# Fitting a nanobody to TusC

The surface that this nanobody covers on TusC, a sulfurtransferase complex subunit from unclassified Enterobacteriaceae, is mostly helical. It presents a group of isoleucines alongside serines, a glutamine and an aspartate.

Target sequence: MNKIAFIFSQAPYGNNSGQEGLDTIISISSFHEDIALFFIGDGIFQIIAKQKPEKILFPNYSISFSILNICNINDYFICSDSLKRLGLKNFDKKKYWTVPIKIIDSLFWKKKLNNYDKILHF

Starting nanobody (VHH): QVQLQESGGGLVQAGGSLRLSCAASGTTFIPVYMGWYRQAPGKERELVAGILYHGKSAYADSVKSRFTISRDNAKNTVYLQMNSLKPEDTAVYYCAAILRSNYNKAYWGQGTQVTVSS

The two are predicted to dock like this:
Amino acid sequence: MNKIAFIFSQAPYGNNSGQEGLDTIISISSFHEDIALFFIGDGIFQIIAKQKPEKILFPNYSISFSILNICNINDYFICSDSLKRLGLKNFDKKKYWTVPIKIIDSLFWKKKLNNYDKILHF
Amino acid sequence: QVQLQESGGGLVQAGGSLRLSCAASGTTFIPVYMGWYRQAPGKERELVAGILYHGKSAYADSVKSRFTISRDNAKNTVYLQMNSLKPEDTAVYYCAAILRSNYNKAYWGQGTQVTVSS
Repeated sequence: MNKIAFIFSQAPYGNNSGQEGLDTIISISSFHEDIALFFIGDGIFQIIAKQKPEKILFPNYSISFSILNICNINDYFICSDSLKRLGLKNFDKKKYWTVPIKIIDSLFWKKKLNNYDKILHF
Repeated sequence: QVQLQESGGGLVQAGGSLRLSCAASGTTFIPVYMGWYRQAPGKERELVAGILYHGKSAYADSVKSRFTISRDNAKNTVYLQMNSLKPEDTAVYYCAAILRSNYNKAYWGQGTQVTVSS
């Protein structure tokens, strides 16, 4: 069984790492369905939902990473230590994220990653 | 500039069918993603179905087995076949597209009204 982990550690600003990671996942998704995404450090900003209160009828949708739902990708992990360092430890509700996240701490981070045969960093 | 135009909406009785179409113009590139979303009055816009350029698709649970999404990449057009329609399917249906050049930019159509009477 080939399990592939994608680690996102960079913010979406000033570089294309998020888009490169997404493009890679979409390209291989026709051949691989055992994919999980891991967000650490500034990578957490890749999946934060944007809020625009002035446009009630047309909420500001970020659908970038959310299109991975089509690929049956349901495993999106966030490092709890990164949330704490960024001042985001109370971002535990579904509405704050564009994808269905699971928060794991550093004690379980490496154990979780050991379940994967390939690890790609973005 | 890239523009999306929906068509095929209308009034239909419960149990009936409609076929929505959405054509993307203003680009020669095949969108990496096209999807259908809907918004009922007083509710948030929700995903109905989405499809990637290589044909993989997914559906909201509320429409599985009743709705079918498909696309024609030669025409940059996405379709939504809606069967066994229910009054709760009443909404404005919006088409969305994402180009590979910028995954953070979604293009939206103006919407087409679907009304299902009992």

Residues are numbered sequentially along each chain, not by an antibody scheme, and every mutation is in the binder. All structures and outcomes here are computed predictions, not measurements, so real binding may differ.

## Tyr103 to Pro

Tyr103, in CDR3, rests against the target's Gln19, Leu22, Asp23, Ile26 and Ile67 and hydrogen-bonds to Asp23. Is proline here harmful or helpful to the complex?

Result: Very harmful, by prediction. The candidate cannot be reliably placed on TusC. Proline lacks the aromatic ring and hydroxyl that probably anchor this loop.

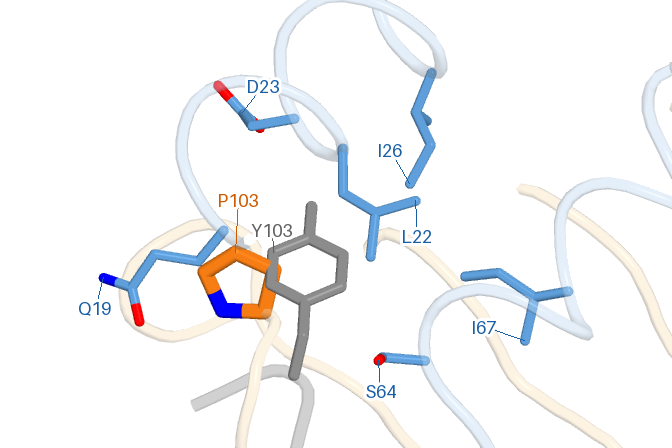
Tyr103 to Pro, with the old side chain gray, the new one orange and target residues, including Leu22, Asp23 and Ile26, blue. Here and below, any dashes link polar atoms that lie close in one sampled model; the discussion ignores those that don't recur across predictions.

## Tyr103 to Ser

Serine keeps a hydroxyl but gives up the ring that lies against the target's Leu22 and Ile26. If the starting design acquires this mutation, which way does binding move?

Result: Sharply downward, most likely. Again no dependable binding mode emerges. Both replacements suggest that the site needs tyrosine's bulk and reach.

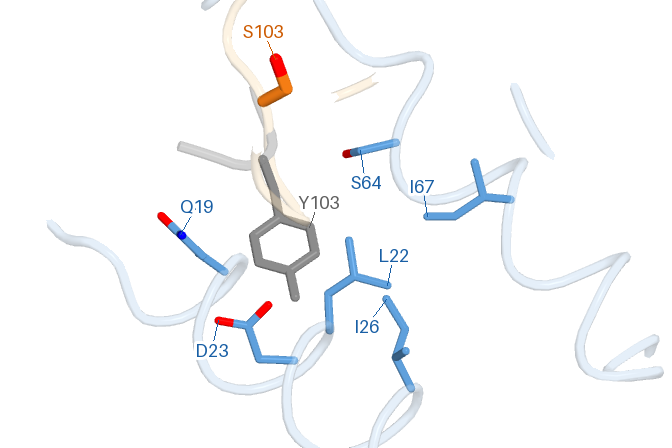
Tyr103 to Ser beside the target's Gln19, Asp23 and Ile26.

## Tyr53 to Arg

Tyr53, in CDR2, only grazes the target's Ile26 and Ser27. Does arginine improve complementarity?

Result: No, predicted binding is about unchanged, and tyrosine stays. Arg53 finds no lasting partner, which suggests a peripheral position. The binder's Tyr33 and Tyr37 reach the target's Ser66, and its Leu52 meets the target's Ile67, without net benefit.

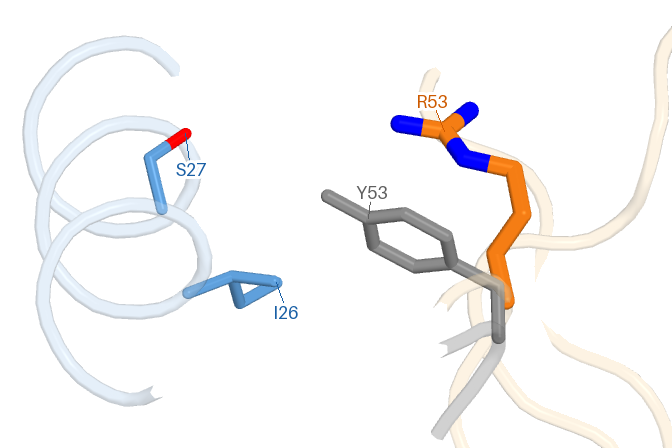
Tyr53 to Arg near the target's Ile26 and Ser27.

## Ala106 to Trp

Ala106, in CDR3, touches the target's Ile63. Claim: the tryptophan candidate and the starting design bind about equally. True or false?

Result: False; the candidate is predicted to bind better and becomes the best design so far. Trp106 lies against the target's Ser64 and Ile67 and hydrogen-bonds to Ser64. Its large ring plausibly covers surface that a methyl group cannot reach. The binder's His54 also gains contacts with the target's Ser29 and Ser30, and its Ile98 with the target's Ile67.

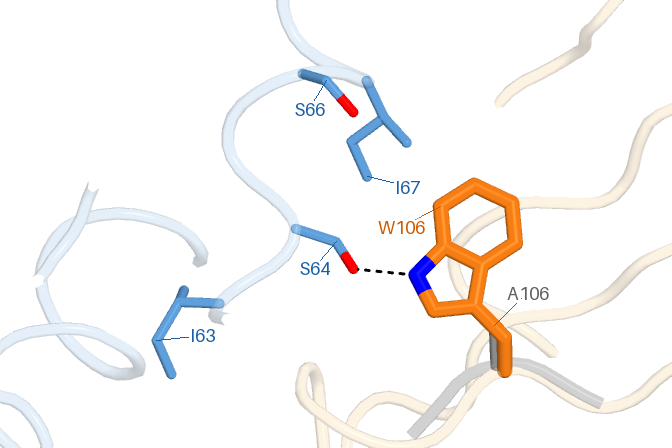
Ala106 to Trp beside the target's Ile63, Ser64 and Ile67.

## Ile98 to Leu

Ile98, in CDR3, now leans on the target's Ile67. Is leucine harmful or helpful?

Result: Neither; it is predicted to be roughly neutral and is not kept. Leu98 holds the same contact, as might be expected of an equally sized hydrophobic side chain. A new backbone hydrogen bond between the binder's Tyr103 and the target's Ser64 brings no evident gain.

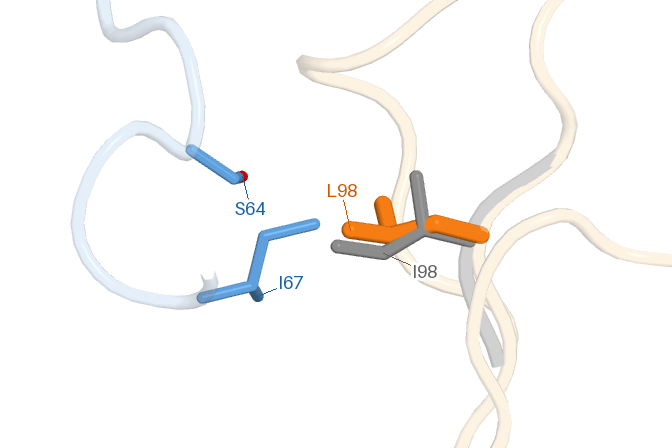
Ile98 to Leu near the target's Ser64 and Ile67.

## Val32 to Tyr

Val32, in CDR1, sits against the target's Ile26. Suppose the best design so far acquires tyrosine here: where does binding go?

Result: Far downward, most likely. The modelled complex has no trustworthy arrangement, so new contacts cannot be read. The ring may be too large for the space valine occupies.

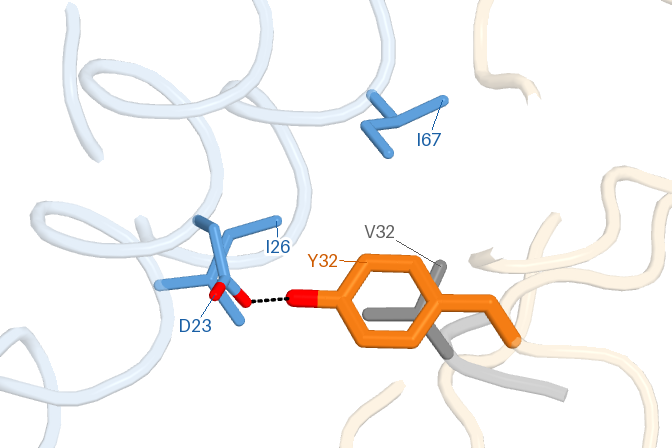
Val32 to Tyr beside the target's Asp23, Ile26 and Ile67.

## His54 to Asn and Asn102 to Leu

His54, in CDR2, hydrogen-bonds to the target's Ser29 and Ile26 backbone and rests on Ser30. The binder's Asn102, in CDR3, brushes the target's Gln19. Do these mutations together improve complementarity?

Result: No, predicted binding worsens, and neither is kept. Asn54 trades histidine's contacts for a hydrogen bond to the target's Ser30, while Leu102 remains marginal. Reduced coverage at position 54 is a plausible cause, but the paired mutations cannot be judged separately.

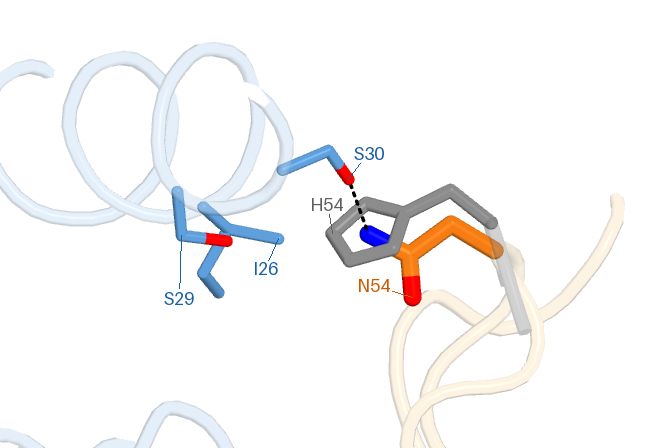
His54 to Asn near the target's Ile26, Ser29 and Ser30.

## Ala58 to Val

Ala58, in CDR2, meets the target's Ile70. Claim: valine leaves binding about equal to that of the best design so far. True or false?

Result: False; the candidate is expected to bind far worse. Val58 still touches Ile70, but the binder's Ile98 and Trp106 lose the target's Ile67, and its Lys56 loses a hydrogen bond to the target's Ser29 backbone. Extra bulk in a tight spot seems to shift the whole interface.

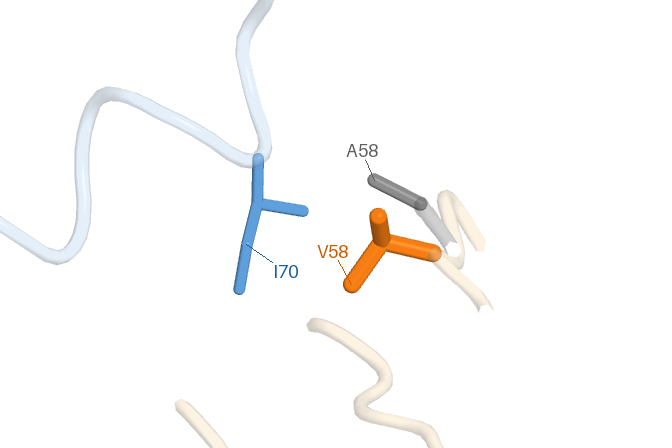
Ala58 to Val beside the target's Ile70.

## His54 to Phe

His54 still hydrogen-bonds to the target's Ile26 backbone and Ser29 and touches Ser30. Is phenylalanine, a ring without polar atoms, harmful or helpful?

Result: Helpful in the prediction, and it is carried forward. Phe54 rests on the target's Ser30 without those hydrogen bonds. The binder's Asn104 gains contact with the target's Gln19, while its Val32 eases away from the target's Ile26. A broad, flat ring may matter more here than exposed hydrogen bonds, which compete with water.

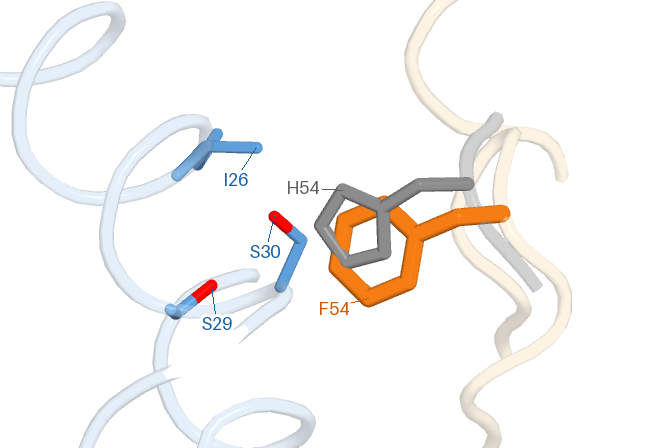
His54 to Phe near the target's Ile26, Ser29 and Ser30.

## Val32 to Phe

Val32 now only skims the target's Ile26. Does phenylalanine improve the fit?

Result: No, computed binding becomes much worse. Phe32 reaches the target's Ile26 and Ile67, but the binder's Tyr103 and Ile98 lose those respective partners, and its Phe54 shifts off the target's Ser30. The ring appears to crowd its neighbors, consistent with the earlier tyrosine result.

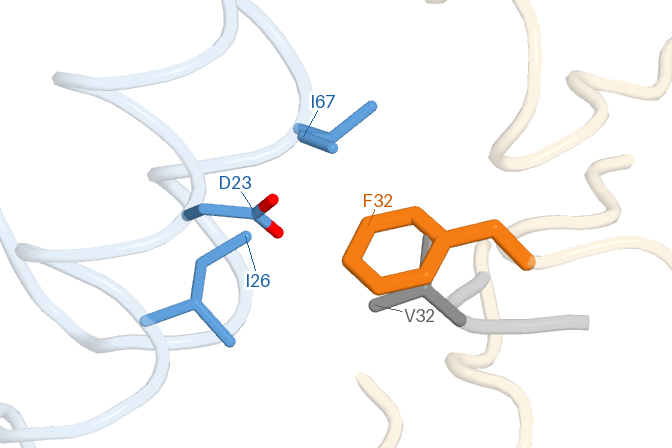
Val32 to Phe beside the target's Asp23, Ile26 and Ile67.

## Phe54 to Asn

Phe54 covers the target's Ser30. If the best design so far takes asparagine instead, which way does binding move?

Result: Steeply downward, most likely. Asn54 hardly reaches Ser30, and the binder's Lys56, Tyr103 and Asn104 lose contacts with the target's Ile70, Ile67 and Gln19, respectively. A small amide apparently cannot support this edge of the interface as a ring does.

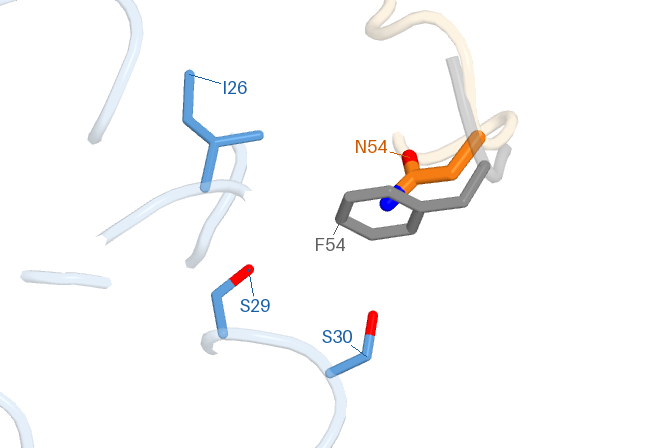
Phe54 to Asn near the target's Ile26, Ser29 and Ser30.

## Phe54 to Ile

Isoleucine replaces the ring on the target's Ser30 with a branched hydrocarbon. Claim: this candidate and the best design so far bind about equally. True or false?

Result: False; predicted binding is worse, so Phe54 stays. Ile54 makes only glancing contact with the target's Ile26, Ser29 and Ser30, and the binder's Tyr103 loses the target's Ile26 and Ile67. Hydrophobicity alone seems insufficient without the ring's shape and reach.

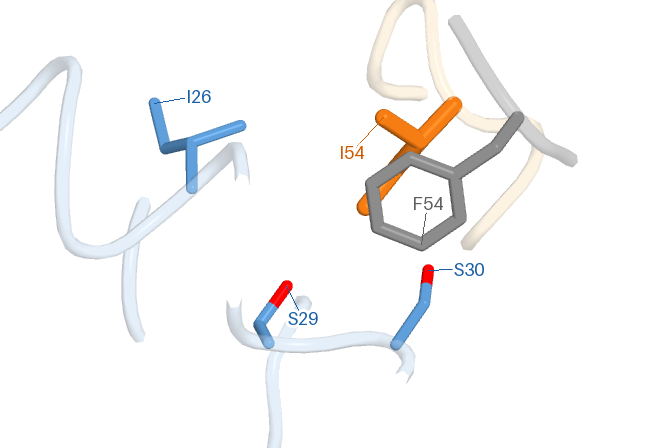
Phe54 to Ile near the target's Ile26, Ser29 and Ser30.

## Ser101 to Gly and Asn104 to Glu

Both positions lie in CDR3 by the target's Gln19, which Ser101 brushes and Asn104 rests against. Is this pair of mutations harmful or helpful?

Result: Helpful, by prediction, and both are kept. Glu104 hydrogen-bonds to the target's Gln19 and extends to its Asn60 and Tyr61, while Gly101 makes little contact. The binder's Tyr103 exchanges the target's Ile67 for Ser64. Glutamate's length or glycine's backbone freedom could contribute, but neither is tested alone.

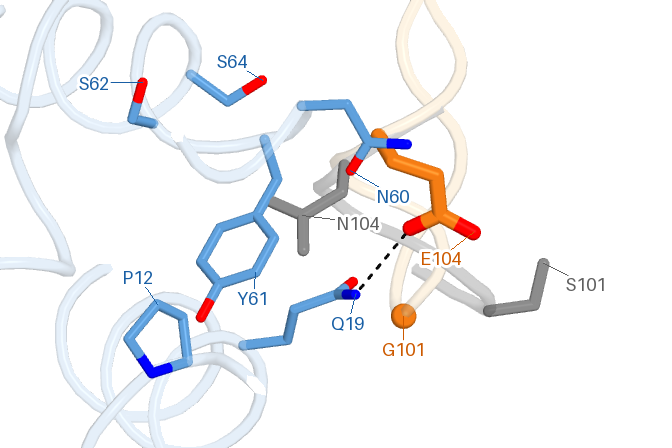
Ser101 to Gly and Asn104 to Glu near the target's Gln19, Asn60 and Tyr61.

## Ile30 to Pro and Ile98 to Leu

Ile30, in CDR1, has no consistent contact with TusC, while Ile98 touches the target's Ile67. If the best design so far acquires both mutations, where does binding go?

Result: Upward, most likely, and both are carried forward. Pro30 stays off the target and Leu98 keeps the same partner, so the contacts do not explain the gain. Proline may stiffen CDR1, since leucine alone is neutral in an earlier design, but the different background leaves that uncertain.

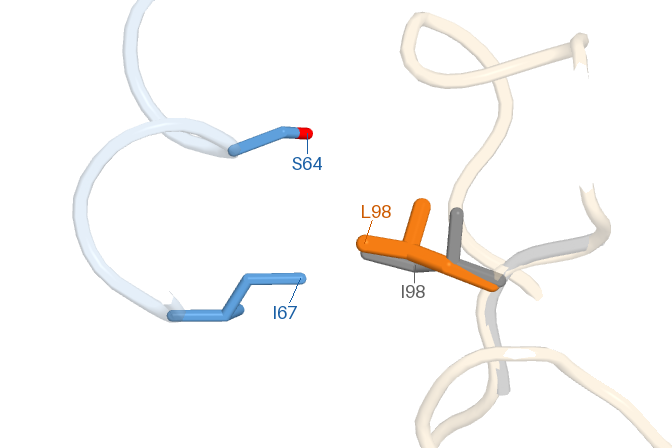
Ile98 to Leu beside the target's Ser64 and Ile67.

## Gly50 to Ile

Gly50, in CDR2, lies just within reach of the target's Ile70. Does isoleucine improve complementarity?

Result: No, predicted binding falls greatly, and no convincing complex forms. Glycine's lack of a side chain probably leaves room that the target's Ile70 needs.

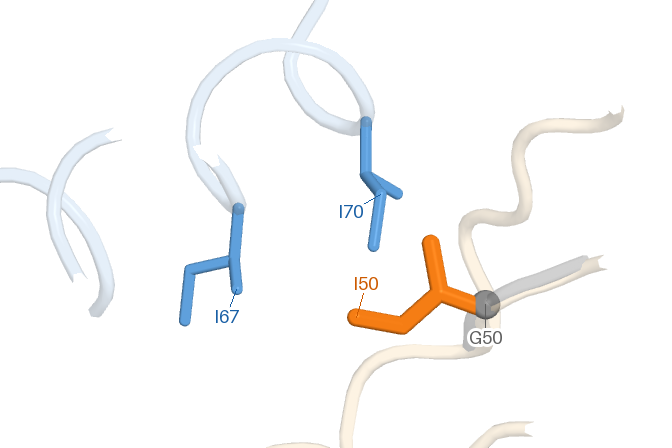
Gly50 to Ile, laid onto the earlier design's pose, with the target's Ile67 and Ile70.

## Trp106 to Arg

Trp106 spans the target's Ile63, Ser64 and Ile67 and hydrogen-bonds to Ser64. Claim: the arginine candidate binds about as well as the best design so far. True or false?

Result: False; it is predicted to bind far worse, and its position on TusC becomes uncertain. Arginine can donate hydrogen bonds, but its flexible, charged side chain is probably a poor cover for isoleucines.

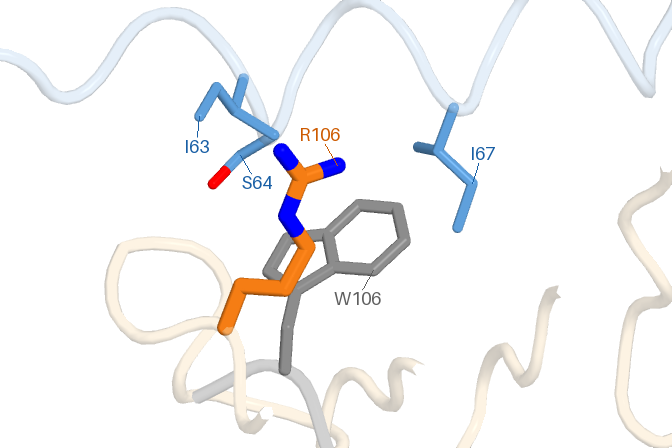
Trp106 to Arg beside the target's Ile63, Ser64 and Ile67.

## What TusC wants from a binder

The best design overall carries Ile30 to Pro, His54 to Phe, Ile98 to Leu, Ser101 to Gly, Asn104 to Glu and Ala106 to Trp. Its interface is confidently modelled, and it is predicted to bind far better than the starting design.

Final sequence: QVQLQESGGGLVQAGGSLRLSCAASGTTFPPVYMGWYRQAPGKERELVAGILYFGKSAYADSVKSRFTISRDNAKNTVYLQMNSLKPEDTAVYYCAALLRGNYEKWYWGQGTQVTVSS

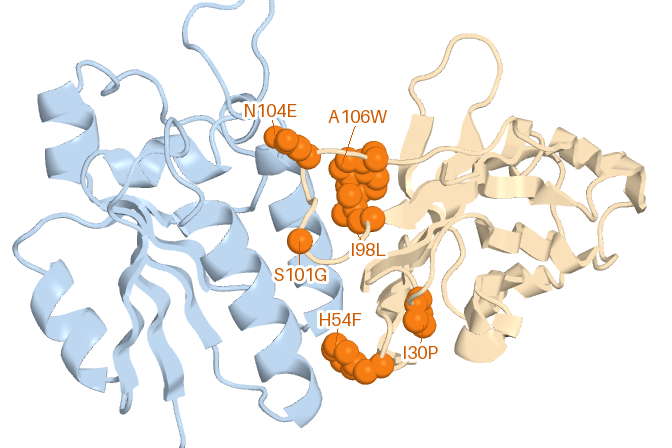
The whole final complex, with the target pale blue, the binder pale orange and side chains that differ from the start as orange spheres.

The predictions favor aromatic side chains at binder positions 103, 106 and 54. Tyr103 covers the target's Leu22 and Ile26 and hydrogen-bonds to Asp23, Trp106 covers the target's Ile63, Ser64 and Ile67, and Phe54 lies over the target's Ser29 and Ser30.

Around them, the binder's Tyr33, Leu52, Lys56, Ala58 and Leu98 offer nonpolar surface to the target's Ile67 and Ile70, and its Arg100 forms a salt bridge with the target's Asp23. In the binder's loops, Gly101 with Glu104 and Pro30 with Leu98 are favored as pairs.

The predictions also favor keeping binder positions 32, 50 and 58 small, as valine, glycine and alanine. They argue against adding bulk there, even hydrophobic bulk facing an isoleucine, and against exchanging the rings at 54, 103 and 106 for nonaromatic side chains.